# Designing an antibody Fv against an Alba-like protein

The target is a DNA/RNA-binding protein Alba-like domain-containing protein from the TACK group.

Target sequence: MVLIMKSVPIVYVGKKGMSFYLNVCLKLLEKGSHEIILEALGSNICKAVDVYNYLKYLFGHDTLDIEKVEIDMVEGETVRGLPKKVSRLRIHIIDRAKQAI

Starting Fv (heavy-chain residues are marked H: and light-chain residues L:, each numbered sequentially; target residues have no prefix): VH: QVQLVQSGAEVKKPGASVKVSCKASGYDFTLSILHWVRQAPGQGLEWMGNIVPVGARTNYAEKFKNRVTMTRDTSISTAYMELSRLRSDDTAVYYCAREVYGRYLAYWGQGTLVTVSS VL: DIVMTQSPLSLPVTPGEPASISCRSSQNLLNSNGDSPVEWYLQKPGQSPQLLIYKASNRDSGVPDRFSGSGSGTDFTLKISRVEAEDVGVYYCFQTFKRRPTFGQGTKVEIK

Computed backbone of the complex, before any changes:
Amino acid sequence: MVLIMKSVPIVYVGKKGMSFYLNVCLKLLEKGSHEIILEALGSNICKAVDVYNYLKYLFGHDTLDIEKVEIDMVEGETVRGLPKKVSRLRIHIIDRAKQAI
Amino acid sequence: QVQLVQSGAEVKKPGASVKVSCKASGYDFTLSILHWVRQAPGQGLEWMGNIVPVGARTNYAEKFKNRVTMTRDTSISTAYMELSRLRSDDTAVYYCAREVYGRYLAYWGQGTLVTVSS
Amino acid sequence: DIVMTQSPLSLPVTPGEPASISCRSSQNLLNSNGDSPVEWYLQKPGQSPQLLIYKASNRDSGVPDRFSGSGSGTDFTLKISRVEAEDVGVYYCFQTFKRRPTFGQGTKVEIK
């Protein structure tokens, strides 16, 4: 018998306000996700960190934690289509309470 | 400047419901937790519950959980507390208060007197 | 729920003298980061409550240095080094350790 594992949801943090991303994360955690990934590029990286910090504060548990952080560069384009390197951050958030048995 | 402005005093009969509003300004309404606290005449402070405006998550004190509903409208930065099946011992001043991380109830509304009488 | 028990419940004072208020919790109060999740509030006559002390010992902005808080675990104390007439009112301790915070009963401080 083959077990099919669900993929970890990725929340792409972009131009929308903080409350949008917080609401998405809260809904994923309430639906039973025990891990989520926040991904952000360039100027949105600070917002991704803020989303994690506020999620931990507003969620009301000490059970949210960072499993790992990935930092790299990816290729993007300027408005004129020229190559541009952009910093990328991925925050792997885990809810240890949902993994307890 | 942070302000919490509550709706005016109300007089209700036993068995009715009351809905108190709390309009917030001077901060991002969605990024704070808002609490409701009441005080009967001559009595101490009594925590009733809170709401996290993102996702409308609520935590109620056990005493009130079957009679209280806390809601919010983020478009007008306003929170509401509704208490049903009122009785005379629900006569109190009802406060909203904003939680600030590390300093829980740092900002308080002016209070709303609810009088329950025949 | 965590019960917060204040002592005394009534505290008549003479201006210029010290005052001390005790608050005892039914459970050990210590956050995982080492903070003591206890606050003190003053409600002056006819006013909304105001925060004095947070994390057991930190004065809020604008609170005079005659107010100090101490304690950890289950025993917490608010001290006023020299009571002034403006300090009259009801003092409440407040715990924030669990998702359901609770107040103490209050201590009425009044001039003799």

Every structure and binding effect described here is a computer prediction, not a measurement.

## The heavy-chain loops and the target's helices

Is the interface damaged by changing V to F at position H:54, R to Y at H:57, V to S at H:100 and Y to F at H:101? Yes, binding likely suffers greatly, and the starting design remains the baseline. H:V54 rests against S19, L22 and N23, H:R57 forms a salt bridge with E30, and H:Y101 lies against Y57, which H:V100 only grazes. The variant has no reliable pose. Tyrosine cannot replace a salt bridge, but any of the changes could be responsible.

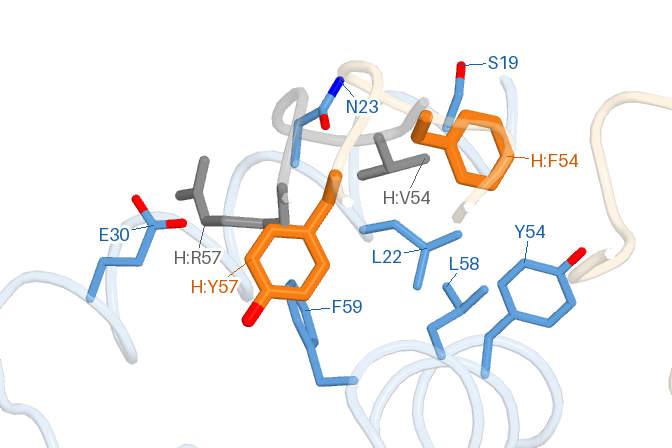
V to F at H:54 and R to Y at H:57 near S19, L22, N23 and E30, with old side chains gray, new ones orange and target residues blue. Dashes in these pictures mark polar contacts in a single prediction; the text follows the consensus of the predictions, so the two can differ.

Is T to K at position H:30 likely to make the binder stickier? No, likely less sticky. H:T30 sits against S19, whereas the longer lysine only brushes N23. The pose shifts, adding backbone hydrogen bonds but pulling H:L31 off M18 and Y54, and H:V52 off L58. That lost nonpolar packing may outweigh the gains.

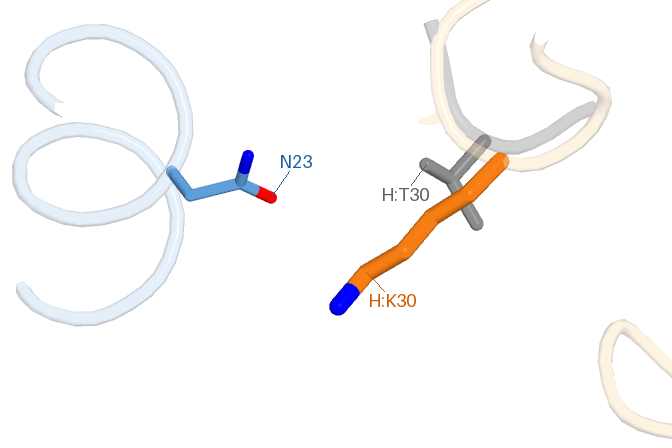
T to K at H:30 near N23, with the old binder overlaid on the new pose.

## Around Y57 and the D62 loop

Does binding survive E to D at position H:99 and S to R at L:32 intact? Yes, it is predicted to improve, and this variant becomes the baseline. In CDR-H3, the shorter H:D99 keeps its hydrogen bond and packing with Y57 and adds a backbone hydrogen bond. In CDR-L1, serine's hydrogen bond to D62 gives way to arginine's salt bridges with D62 and D65. Pairing with two acids plausibly offsets the nearby positive charge of R96, though neither change is tested alone.

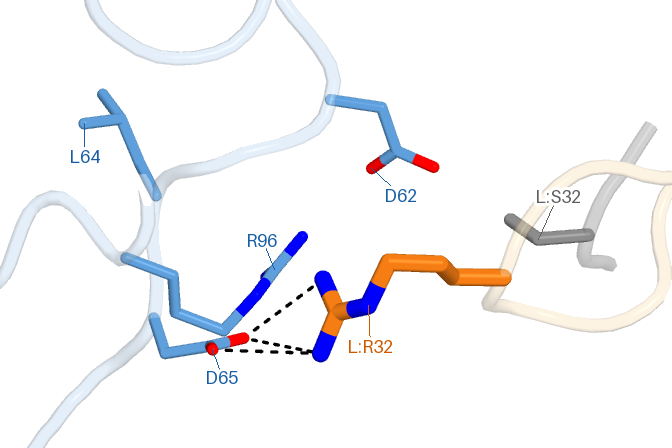
S to R at L:32 with D62, L64, D65 and R96.

Is complex formation favoured or disfavoured by S to E at position H:32 and G to N at H:55? Disfavoured, the prediction says. Glutamate turns a glancing contact with Y57 into a hydrogen bond, while asparagine only skims N23, L26 and E30. H:V54 trades L22 for S19. Perhaps the new polar groups do not repay the cost of shedding water.

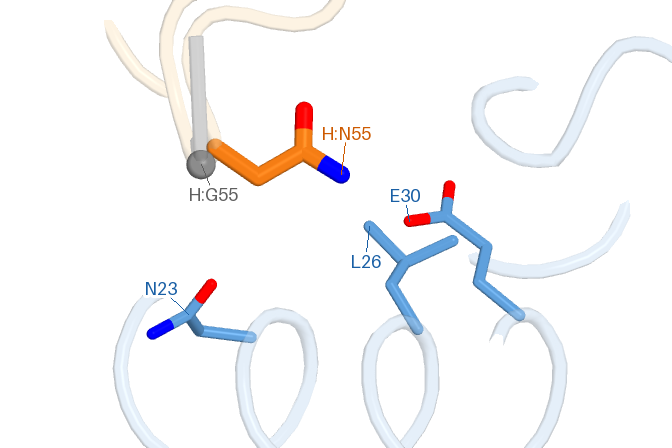
G to N at H:55 beside N23, L26 and E30.

Following Y to G at position H:101 and R to Y at L:32, how does the binder compare with the baseline? It is predicted to bind far worse. Glycine removes the ring that lay against N53 and Y57. The light-chain tyrosine contacts D62, T63 and R96 but, being neutral, forfeits both salt bridges. Either loss could matter.

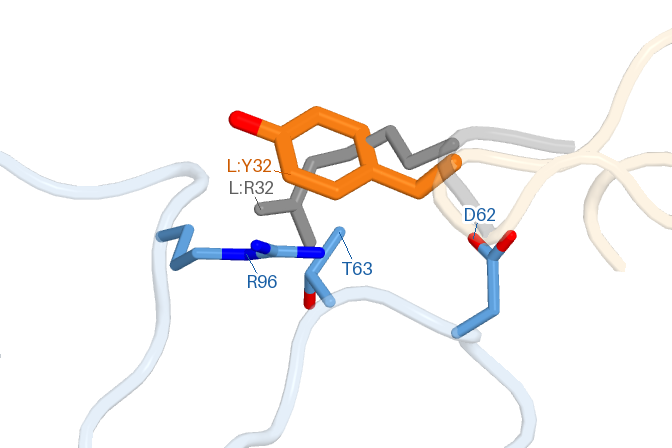
R to Y at L:32 near D62, T63 and R96, with the old binder overlaid on the new pose.

Does I to F at position H:33 damage the interface? Yes, binding likely suffers. Phenylalanine keeps isoleucine's contacts with Y57 and L58, but H:R57 loses F59 and H:Y101 loses N53. The larger ring may be nudging its neighbours out of place.

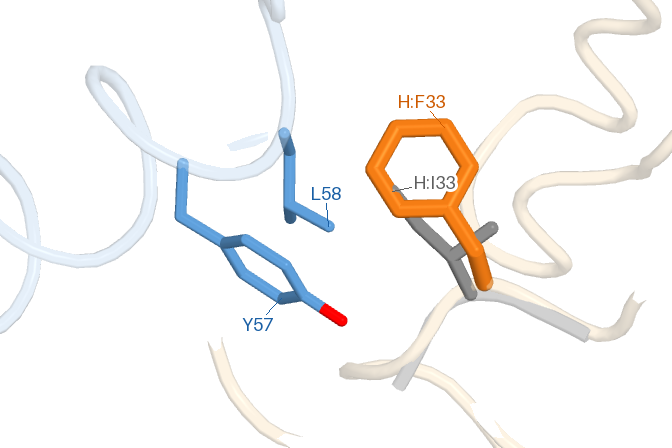
I to F at H:33 against Y57 and L58.

Are S to F at position H:32, I to N at H:33, V to S at H:54 and N to Y at L:31 likely to make the binder stickier? No, likely far less sticky, and no dependable pose emerges. In the baseline, H:I33 covers Y57 and L58, and H:V54 covers L22, N23 and L26, so polar replacements may suit these largely greasy surfaces poorly. The two new rings, at positions that only grazed Y57 and D62, could also contribute.

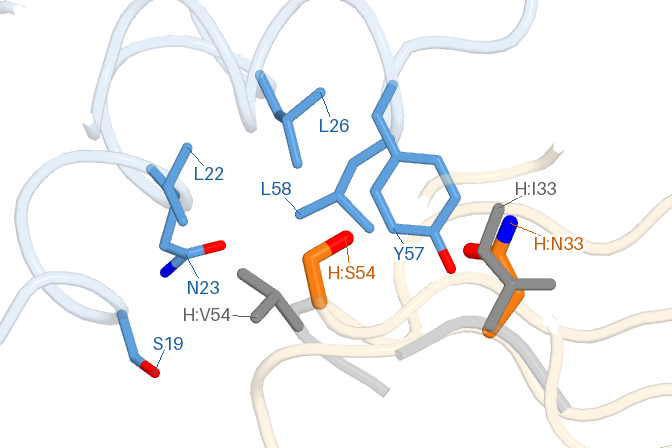
V to S at H:54 and I to N at H:33 near L22, N23, L26, Y57 and L58, with the variant overlaid on the earlier pose.

## The CDR3 loops and their neighbours

Does binding survive R to Y at position L:99 intact? Yes, it is predicted to be about the same, so the baseline keeps its arginine. Both side chains lean on the target's H61, suggesting that this contact needs no positive charge.

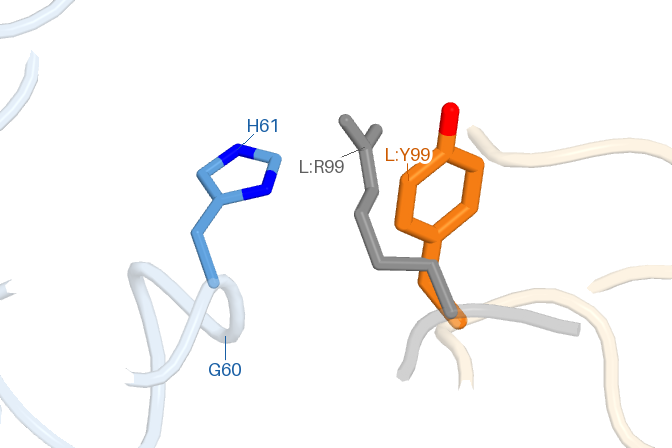
R to Y at L:99 beside the target's G60 and H61.

Is complex formation favoured or disfavoured by G to N at position H:102? It is computed to be disfavoured. Asparagine, like glycine, scarcely reaches Y57, and neighbouring H:Y101 loses N53. The polar side chain may disturb the loop while offering nothing in return.

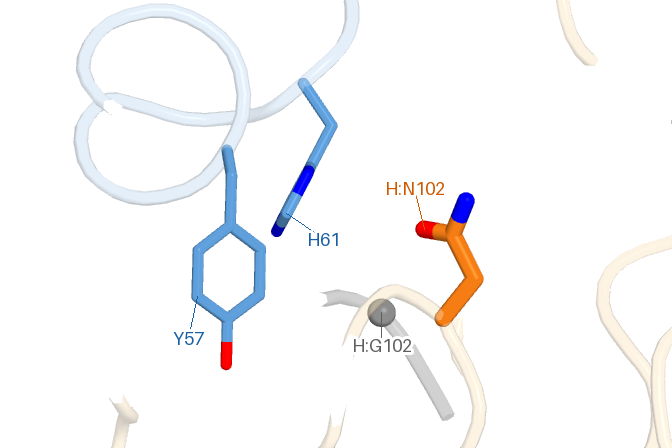
G to N at H:102 near the target's Y57 and H61.

After L to V at position H:31, R to P at H:57, Y to H at H:101 and R to K at L:99, how does the binder compare with the baseline? It is expected to bind far worse, with no trustworthy pose. Proline cannot reproduce H:R57's salt bridge to E30 or its hydrogen bonds to the L58 and F59 backbone. The other changes shrink side chains resting on M18, Y54, N53, Y57 and H61, so the cause stays unresolved.

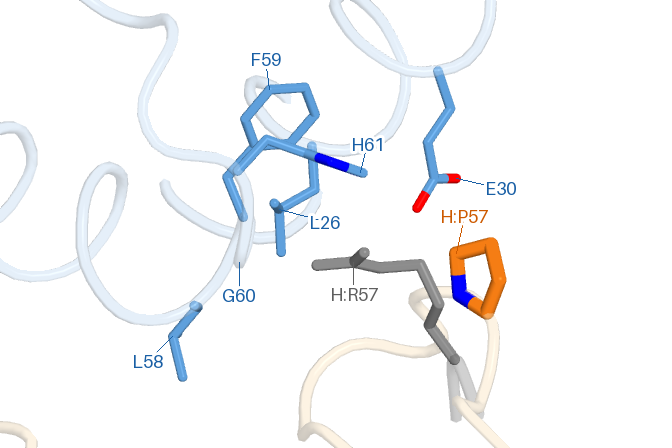
R to P at H:57 near E30, L58 and F59, with the variant overlaid on the earlier pose.

Is the interface damaged by L to I at position H:31, S to I at H:32, D to N at H:99 and R to F at L:32? Yes, binding likely suffers severely, and the variant cannot be placed reliably. Phenylalanine has no charge for D62 and D65, while the heavy-chain changes alter residues facing M18, Y54 and Y57. As in the earlier loss of L:R32, accompanying changes obscure its share.

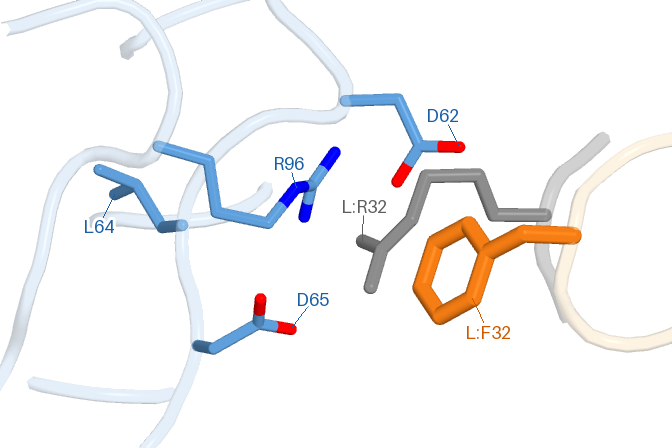
R to F at L:32 near D62, D65 and R96, with the variant overlaid on the earlier pose.

## CDR-H2 and the surrounding helical surface

Is G to Y at position H:55 likely to make the binder stickier? Yes, likely stickier, and the change joins the baseline. Glycine hardly meets N23, whereas tyrosine settles on L26. H:V54 gains S19 and a backbone hydrogen bond to N23, though some contacts with L22 and L58 go. The broad ring probably covers L26 in a way the earlier asparagine could not.

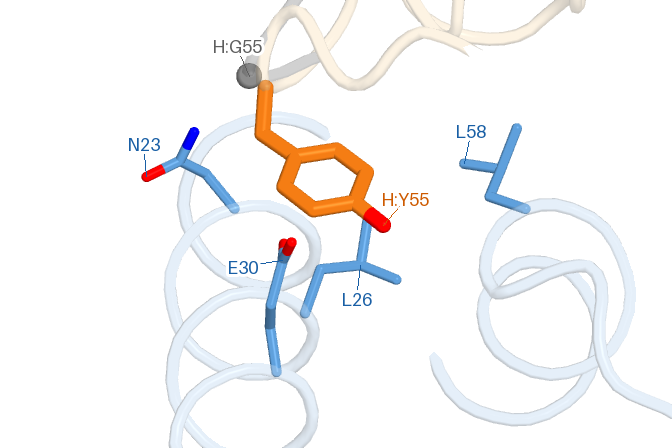
G to Y at H:55 with N23, L26, E30 and L58.

Does binding survive L to Y at position H:31, V to I at H:54, D to P at H:99 and R to Y at L:99 intact? No, it is predicted to weaken sharply, leaving no credible pose. The light-chain change was tolerated alone, which points toward the heavy chain. Larger residues may crowd M18, Y54 or N23, and proline lacks the hydrogen-bonding side chain H:D99 offers Y57.

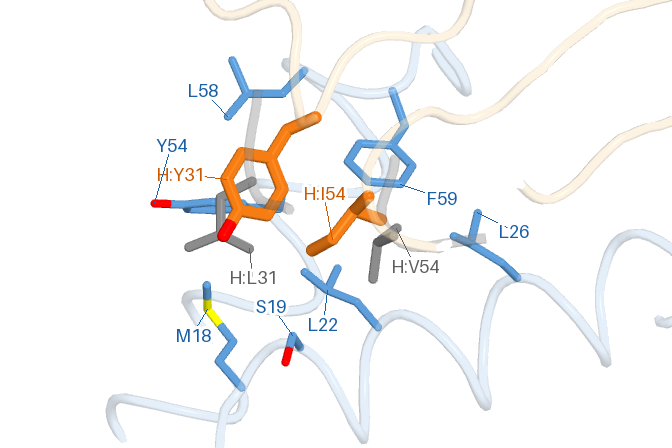
L to Y at H:31 and V to I at H:54 near M18, S19, L22 and Y54.

Is complex formation favoured or disfavoured by V to R at position H:52, R to K at H:57, G to V at H:102 and Y to P at H:104? Favoured, by prediction, and all four are carried forward. H:R52 keeps valine's packing on L58 and adds a hydrogen bond to its backbone. Nonpolar H:V102 packs against Y57, as neither glycine nor asparagine did. H:57 now only grazes E30 with either side chain, and H:104 makes no lasting contact. The new contacts are plausible contributors, but none is isolated.

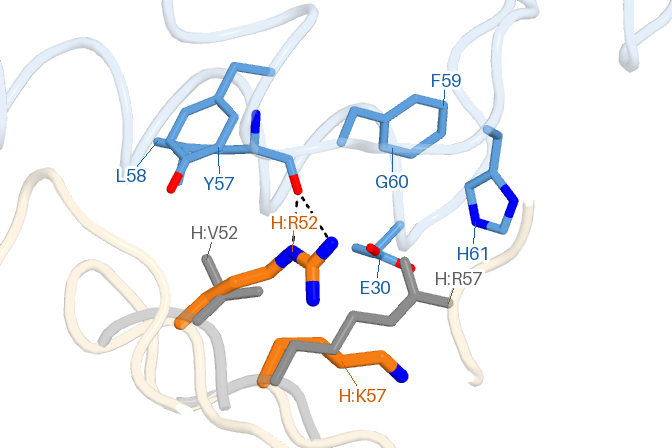
V to R at H:52 and R to K at H:57 near E30, Y57, L58 and F59.

Following L to M at position H:31, R to M at H:52, Y to V at H:55 and K to N at H:57, how does the binder compare with the baseline? It is predicted to bind far worse. The pose shifts: H:M31 keeps Y54 but loses M18 and S19, and H:M52 gains packing but loses the hydrogen bond to L58. H:V55 abandons tyrosine's contacts with L26, K27 and E30 for S19, L22 and N23, while H:N57 moves onto L26. The new packing apparently does not compensate.

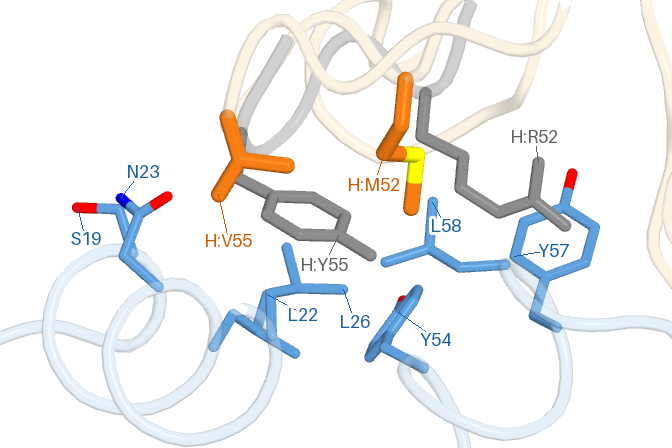
Y to V at H:55 and R to M at H:52 near L22, N23, L26, Y57 and L58, with the old binder overlaid on the new pose.

## The whole interface

The best design is the baseline that gained H:R52. It has a confidently modelled interface and is predicted to bind far better than the start.

Final sequence: VH: QVQLVQSGAEVKKPGASVKVSCKASGYDFTLSILHWVRQAPGQGLEWMGNIRPVYAKTNYAEKFKNRVTMTRDTSISTAYMELSRLRSDDTAVYYCARDVYVRPLAYWGQGTLVTVSS VL: DIVMTQSPLSLPVTPGEPASISCRSSQNLLNRNGDSPVEWYLQKPGQSPQLLIYKASNRDSGVPDRFSGSGSGTDFTLKISRVEAEDVGVYYCFQTFKRRPTFGQGTKVEIK

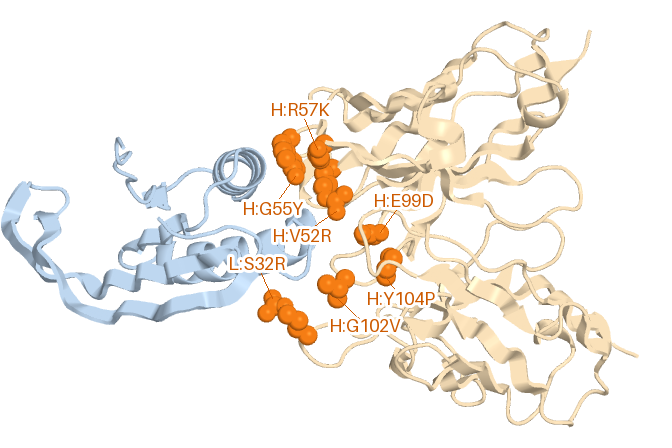
The final complex, with the target pale blue, the binder pale orange and side chains that differ from the start as orange spheres.

What does this target want? The predictions favour surrounding Y57 with a short hydrogen-bonding acid at H:99, an aromatic ring at H:101 and compact nonpolar side chains at H:33 and H:102. Along the M18 to E30 helix, they favour leucine at H:31, valine at H:54 and tyrosine over L26 at H:55. Arginine suits L:32, facing D62 and D65, and H:52, reaching the L58 backbone, while L:99 tolerates arginine or tyrosine. Support is firmest at H:33 and H:55, where single changes isolate the effect.

The predictions argue against lysine at H:30, phenylalanine at H:33 and asparagine at H:102. Variants that replace several established contacts at once, including those removing the charge at L:32, generally fare worst.